The starting design is a 64-residue helical minibinder, modelled against a bacterial arginine repressor. Structures and outcomes here are all computed, with binding effects predicted from modelled interfaces rather than measured.

The target sequence is: MGSRQDRRRLVRALLQDNVVSSQEQLASLLRVRGVSCTQATLSRDLRDMGIIRDRGPDGPVYRVDQRARYMEVLRQVVGMEITSVRHNESLVVLGTLQGRASGVAGFLDGWDNPRILGTIAGDDTVFVAPVHHSDCMALAADIQELALSEQELL

The starting binder is: MSIEELIEEAESIIEQIEKIQGEEGKELIKRLREILDDYSKQKNKKKLKKLVKILKEYLEDLKN

A model of the two together, with the target as the first chain:
């Protein structure tokens, strides 16, 4: 069993057995169990697992959210579907796997990125219009980061 | 694992996810199968391994 899978199982168990109010508290509980990881690693795990900070009666409570987990796996899928990100001064152009452009565009339309004005999808190409042309490079970088995050390996 | 073994494993995991999620997962399952088909045609072992890893993690999360 890889250390990532062991860590994720422990996180789930700790959330079931404890009221966890911060990432710092969760890291401390993990350390008591002999598991140490960076804050960046823990934060990534929480996002991937669909663990959100929700409102509780005595302040924030971390919990697994099935909707957030589904949206995260969908984000991972979109990252795999995007094959290229290019731009000129006014438009970002995405290449996708054949037949996946509309799904990628649909994800981007629901993605809370304020730089996106709109999208048009073909079969394997998505045009992404920035709100302002000066946002074009930053928007391309945001989408590139989305696509490349699936290539970071242990 | 061979490319064929990775493909078979991905197919098995996708089926298990489909059974758990039912109608709520229909769009995701369609996308996963299309990605698997594309990676299979490319015979890209690295991408297949990445896909299987994502599938395993998601299936484990759904079972808990």
């Amino acid at each position: 069993m890889g250390s990532r899978q062991d860590r994720r199982r422990l996180v789930r168990a700790l959330l079931q057995d404890n009221v966890v109010s911060s990432q710092e508290q969760l890291a401390s509980l993990l350390r008591v169990r002999g598991v140490s990881c960076t804050q960046a690693t823990l934060s990534r795990d929480l996002r991937d697992m669909g663990i959100i900070r929700d409102r509780g009666p005595d302040g924030p409570v971390y919990r697994v959210d099935q909707r957030a987990r589904y949206m995260e796996v969908l984000r991972q899928v979109v990252g795999m579907e995007i094959t290229s990100v290019r731009h000129n001064e006014s438009l970002v152009v995405l290449g996708t796997l054949q037949g996946r452009a509309s799904g990628v565009a649909g994800f981007l339309d629901g993605w809370d990125n304020p730089r996106i004005l709109g999208t048009i999808a073909g079969d394997d190409t998505v045009f992404v219009a920035p709100v302002h042309h000066s946002d074009c490079m930053a928007l391309a970088a945001d989408i590139q980061e989305l696509a490349l995050s699936e290539q970071e390996l242990l | 694992m061979s490319i064929e073994e990775l493909i078979e494993e991905a197919e098995s995991i996708i089926e298990q996810i489909e059974k758990i999620q039912g109608e709520e997962g229909k769009e995701l399952i369609k996308r996963l199968r299309e990605i698997l088909d594309d990676y299979s045609k490319q015979k890209n072992k690295k991408k297949l391994k990445k896909l299987v890893k994502i599938l395993k993690e998601y299936l484990e999360d759904l079972k808990n």

The binder presents its second and third helices. Its L28, L32, I35, L51, I54 and Y58 cover a largely nonpolar stretch of target helix that includes Y70, V73, V77 and M80. Further along, the binder's E57, E60 and D61 form salt bridges with a cluster of target arginines: R4, R8, R9, R12 and R69. This design is the current lead to begin with.

Does the Y58F variant bind the target less well than the current lead? Yes, less well, by prediction. Binder Y58, on the third helix, rests against the target's R69 and V73, and phenylalanine keeps those contacts. The mutation removes only a hydroxyl, and the contacts do not show why that matters.

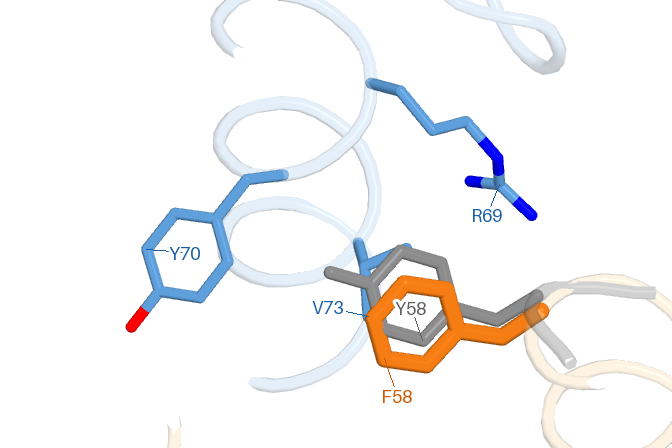
Y58F beside target R69, Y70 and V73, with the old side chain gray, the new one orange and target residues blue. Dashes in these pictures mark polar contacts in a single prediction; the discussion ignores those that don't recur across predictions.

Does Y39D strengthen or weaken the complex? It weakens it in the model. Binder Y39, on the second helix, grazes the target's M80 and L97, while aspartate only brushes M80. Binder R31 gains a salt bridge to target E81, but E57 and D61 both lose contact with target R8. A short, charged side chain may be a poor neighbor for this nonpolar edge.

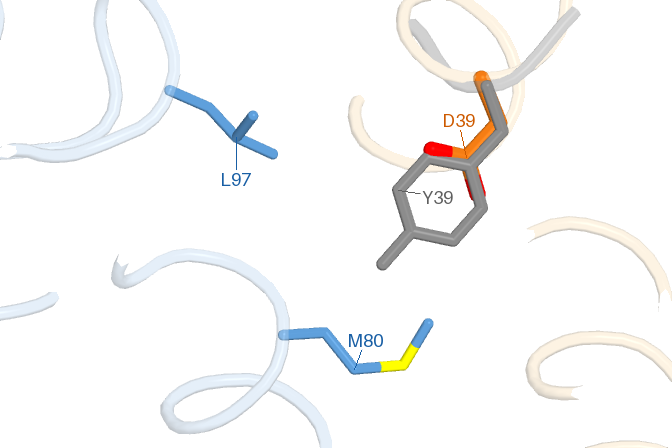
Y39D with the target's M80 and L97.

Gain, loss or no change from I13V? A predicted gain. Position 13 lies on the binder's first helix, and neither isoleucine nor the smaller valine has steady contact with the target. Binder R31 acquires a salt bridge to target E81, but it did so with Y39D too, so that is an incomplete explanation. The effect is presumably indirect, perhaps through how the binder's helices settle together. I13V is carried forward in the current lead.

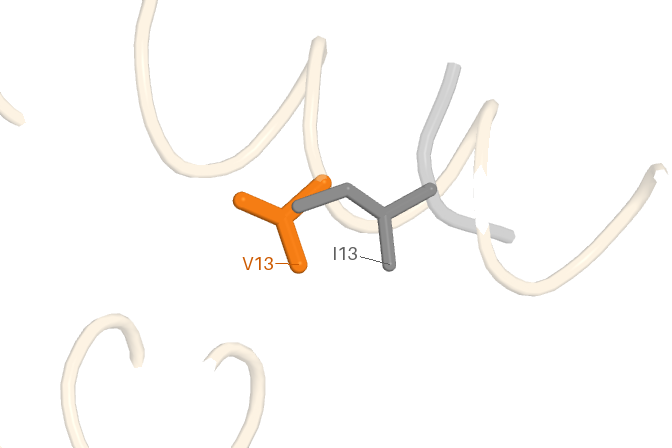
I13V, with no target residue near enough to be drawn.

With I13V in place, should I expect Y58F to bind better or worse? Much worse, according to the prediction. Phenylalanine keeps the target's R69 and V73 and adds Y70. Elsewhere, binder R31 leaves target V77 and R100 for G103, Y39 settles against L97, and I35 loses M80. The extra contact at position 58 thus comes with a rearrangement along the second helix, though its link to the missing hydroxyl is unclear.

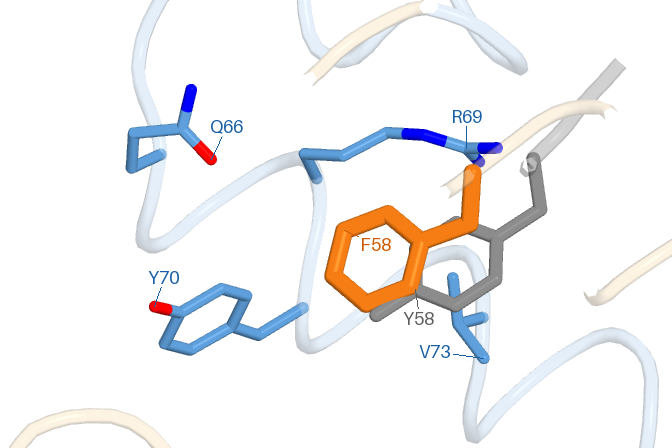
Y58F among the target's Q66, R69, Y70 and V73.

How does R31E change binding? It erodes predicted binding. Binder R31, on the second helix, lies against the target's V77 and R100 and pairs with E81. Reversing the charge removes a possible repulsion from R100, but it also gives up the E81 salt bridge, and glutamate only skims target Y70 and L74. The binder shifts: D38 now pairs with target R100, while I35 loses M80 and E81. The new polar contacts apparently fail to repay what is lost.

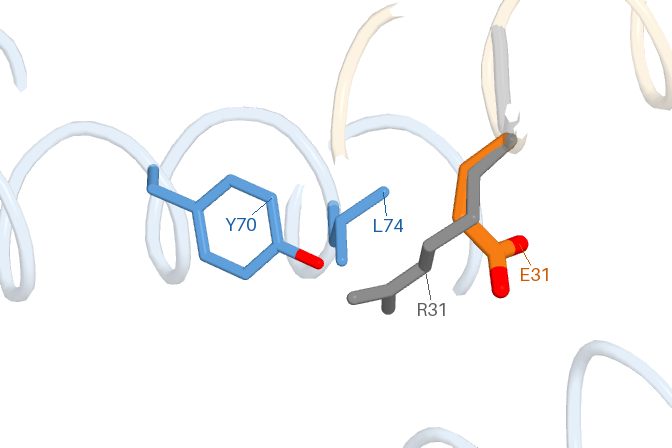
R31E near target Y70 and L74, with the old binder superimposed on the new pose.

Does the L28F variant bind less well than the current lead? No, it is predicted to bind about as well. Binder L28, on the second helix, sits against the target's Y70 and V73, and the larger ring reaches L74 too. The binder moves, so that D38 pairs with target R100 while R31 loses V77 and its salt bridge to E81. The patch seems to accept extra nonpolar bulk without rewarding it, and leucine stays.

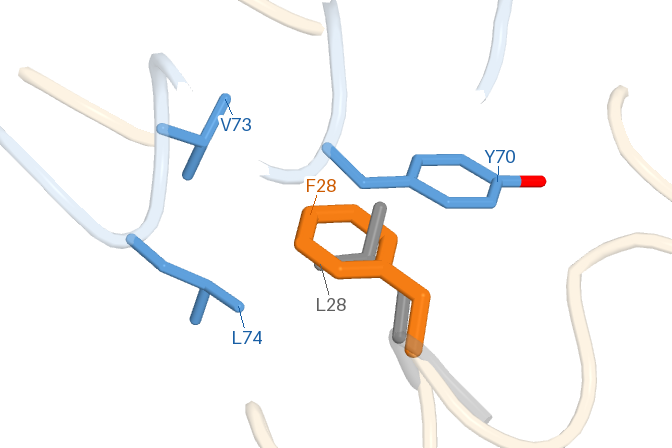
L28F with target Y70, V73 and L74, the old binder overlaid on the new pose.

Does K53F strengthen or weaken the complex? It strengthens the modelled complex. Binder K53, on the third helix, places a positive charge close to the target's R4. Phenylalanine removes that charge and lies against the arginine instead. Relief of repulsion and the new packing may both help, since an aromatic face suits arginine's long chain and flat, charged tip. The current lead becomes I13V+K53F.

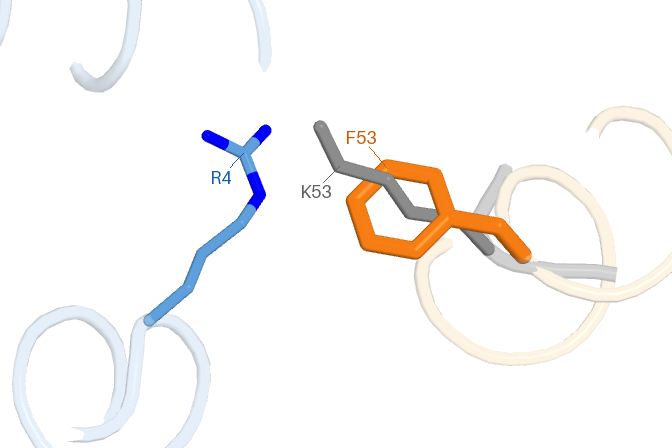
K53F next to the target's R4.

Gain, loss or no change from E57D? A large predicted loss. Binder E57, on the third helix, forms salt bridges with the target's R4 and R8. Aspartate has the same charge but is one carbon shorter, and it pairs with R8 and R69, giving up R4. Binder D61 also loses R8, and I54 loses target Q76. Although the acid is no longer close to target D48, glutamate's reach appears to matter more.

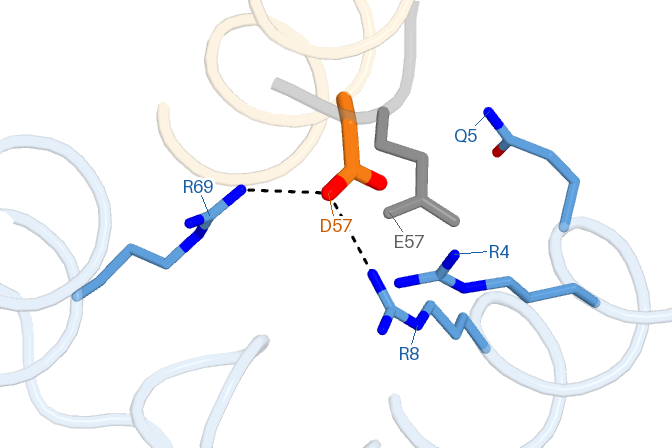
E57D among the target's R4, Q5, R8 and R69.

If I am weighing up D61E, should I expect better or worse binding? Far worse, as computed. Binder D61, near the end of the third helix, pairs with the target's R8, R12 and R69. Glutamate keeps those salt bridges and also leans on R12, but the neighboring binder E60 loses its own bridge to R12. A longer acid may disturb how the arginines are shared, although so small a change in contacts hardly explains the size of the drop.

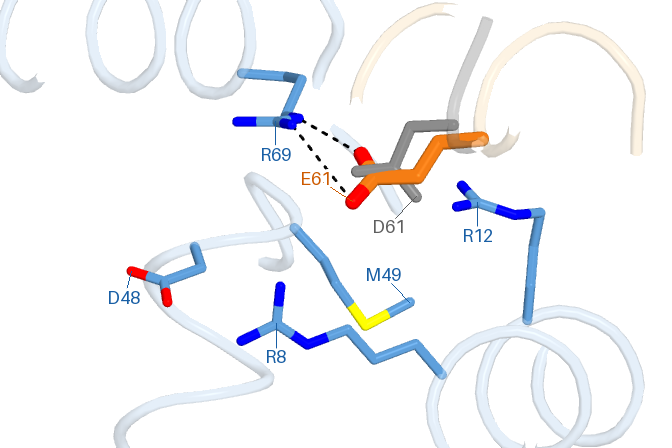
D61E with the target's R8, R12, D48, M49 and R69.

What does Y58F do to binding on the I13V+K53F background? It sharply erodes predicted binding. This time phenylalanine keeps the target's V73 but loses R69. Binder E60 also loses its salt bridge to target R12, and D61 its bridge to R8. The contacts change differently on each background, yet tyrosine is preferred on all of them. Its polar tip may suit this border between nonpolar and charged surfaces, though no specific hydrogen bond is evident.

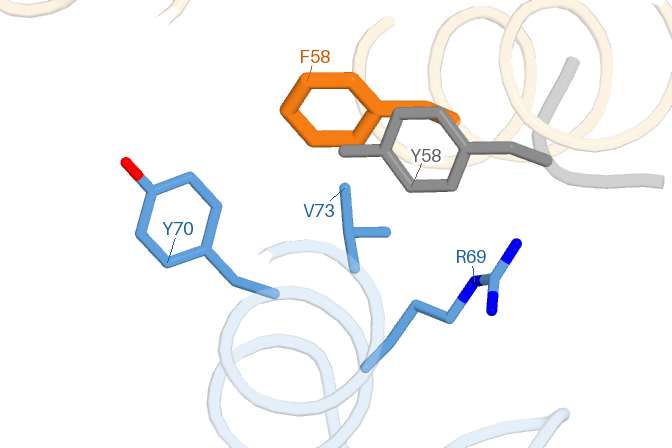
Y58F alongside the target's R69, Y70 and V73.

Does the E60D variant bind less well than the current lead? No, the prediction is about level. Binder E60, on the third helix, pairs with the target's R9 and R12. The shorter aspartate keeps only R9, while binder I35 picks up target L97. Length seems less critical here than at positions 57 and 61, but with no gain, glutamate is retained.

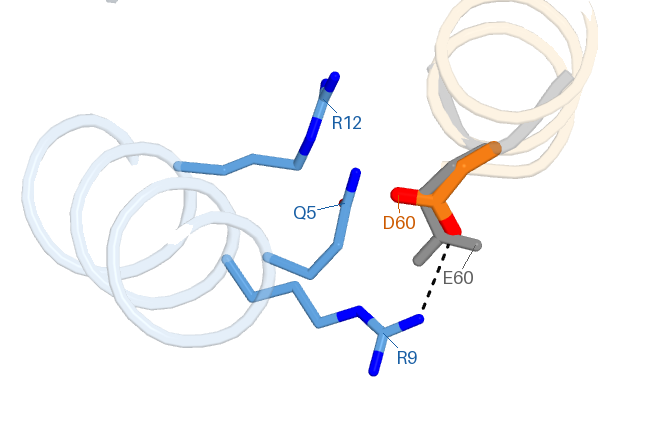
E60D near the target's Q5, R9 and R12.

Does D61R strengthen or weaken the complex? It is predicted to weaken it greatly. The mutation puts a long, positive side chain where binder D61 paired with the target's R8, R12 and R69. The model cannot place this variant reliably, so there are no new contacts to interpret. Repulsion from the arginine cluster, on top of the lost salt bridges, is the likely cause.

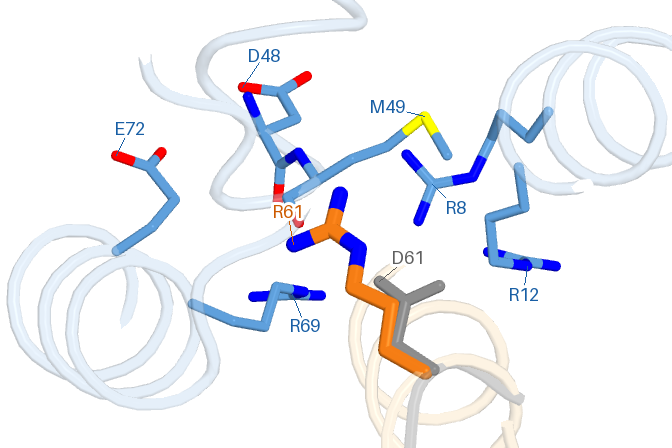
The D61R variant placed on the earlier design's pose, with target R8, R12, D48, M49, R69 and E72.

Gain, loss or no change from I35M? Essentially no predicted change. Binder I35, on the second helix, touches the target's V77, M80 and E81, and methionine does the same. Binder R31 trades target V77, E81 and R100 for V78, G103 and F107. A flexible nonpolar chain appears to serve as well as a branched one, and R31 seems to have more than one workable placement. Isoleucine stays.

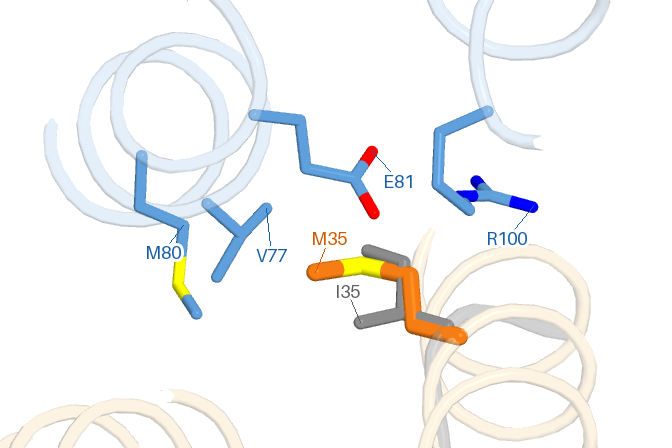
I35M with target V77, M80, E81 and R100, the old binder superimposed on the new pose.

Suppose I am thinking of ordering D61Y: is it expected to bind better or worse? Much worse. Tyrosine rests against the target's Q66 and R69 but cannot replace the salt bridges of binder D61. Binder E57 also loses target R4, Y58 loses R69 and I35 loses V77, though L28 gains V77. Taken with D61E and D61R, this suggests that the site needs both a negative charge and a short side chain.

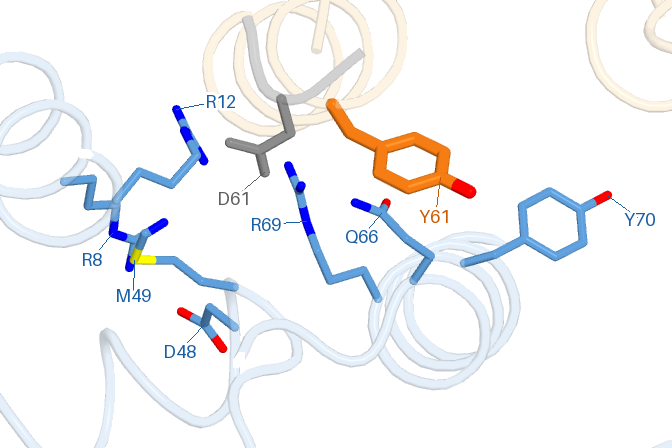
D61Y among the target's R8, R12, D48, M49, Q66, R69 and Y70.

How does K47I affect binding? It erodes it severely in the model. Binder K47, early in the third helix, only grazes the target's Q151, whereas isoleucine settles against M80 and L97. The binder shifts, gaining polar contacts from D38 to target R100 and from Y39 to E81, while R31 loses V77, E81 and R100. The new nonpolar contact may draw the binder into a less favorable position overall.

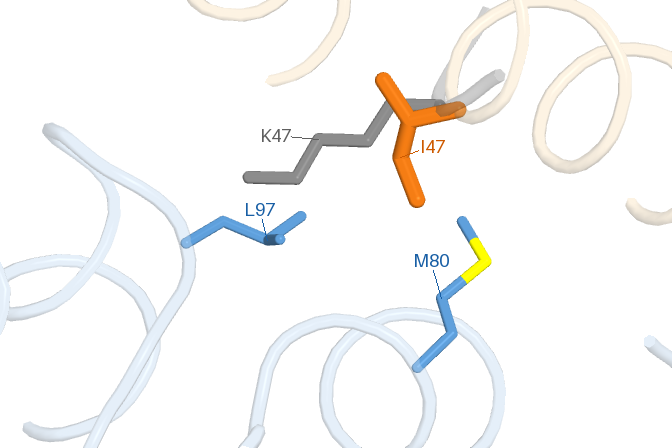
K47I with target M80 and L97, the old binder overlaid on the new pose.

Does the L28V variant bind less well than the current lead? Yes, far less well, by prediction. Binder L28 spans the target's Y70 and V73, but the shorter valine reaches only Y70, and binder Y58 loses target R69. Since phenylalanine was tolerated, this position seems to need at least leucine's reach. Valine's lower preference for helices could add to the cost.

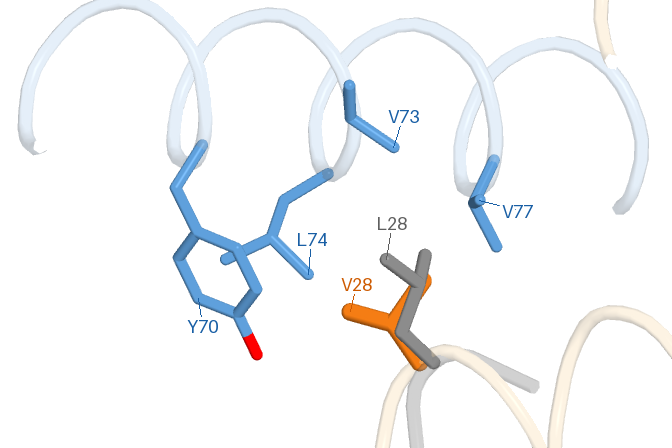
L28V facing the target's Y70, V73, L74 and V77.

Does E60Q strengthen or weaken the complex? It greatly weakens the predicted complex. Glutamine is about the size of glutamate but uncharged, and it keeps no steady target contact where binder E60 paired with R9 and R12. The damage spreads: binder E57 loses its bridges to target R4 and R8, and F53 leaves R4. Set beside the tolerated E60D, this points to charge as the key property at position 60.

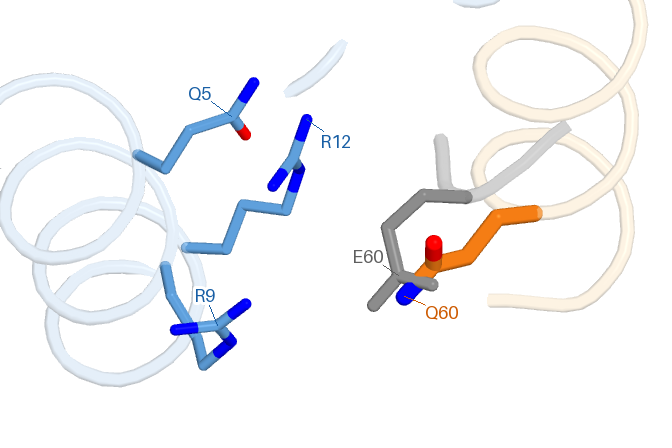
E60Q beside the target's Q5, R9 and R12.

Gain, loss or no change from F53Y? A large computed loss. Binder F53 lies against the target's R4, while tyrosine makes only glancing contact. The added hydroxyl may keep the ring from seating, though the contacts do not show how. Tyrosine is also uncharged, so removing lysine's charge is probably not the whole benefit of K53F.

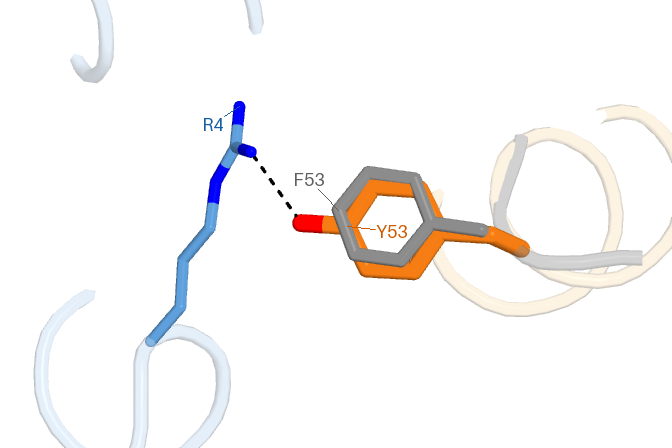
F53Y next to the target's R4.

The best design overall is I13V+K53F, which has a confidently modelled interface and is predicted to bind far better than the start.

Its sequence is: MSIEELIEEAESVIEQIEKIQGEEGKELIKRLREILDDYSKQKNKKKLKKLVFILKEYLEDLKN

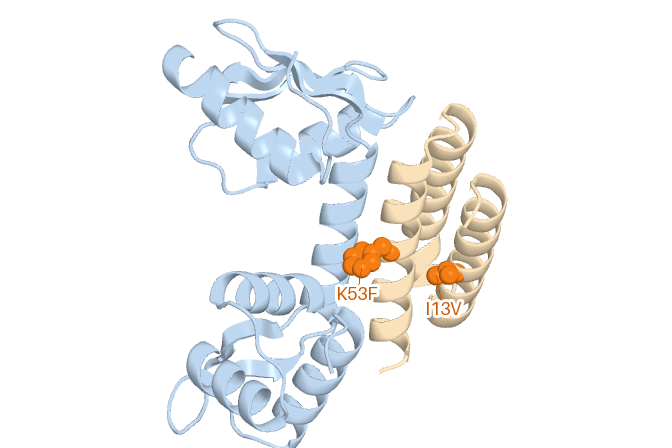
The final complex, with the target pale blue, the binder pale orange and the side chains that differ from the start as orange spheres.

Against the target's arginine cluster, the predictions favor acids of the right length: glutamate at binder position 57, aspartate at 61, and either at 60. They favor phenylalanine at 53, against target R4, and tyrosine at 58, against R69 and V73. These aromatic residues are not interchangeable in either direction.

Over the target's Y70, V73, V77 and M80, the predictions favor substantial nonpolar side chains: leucine or phenylalanine at binder position 28, and isoleucine or methionine at 35. Binder L32, L51 and I54 also contact this surface but are untested. Around the edges, the preferred binder residues are R31, Y39 and K47, with valine at 13 helping from outside the interface.

The predictions argue against positive charge facing the arginines, neutralizing position 60 or 61, shortening 28 or 57, lengthening 61, and placing acids at 31 or 39. An added contact is not enough either, as K47I shows, when it comes with the loss of others across the interface.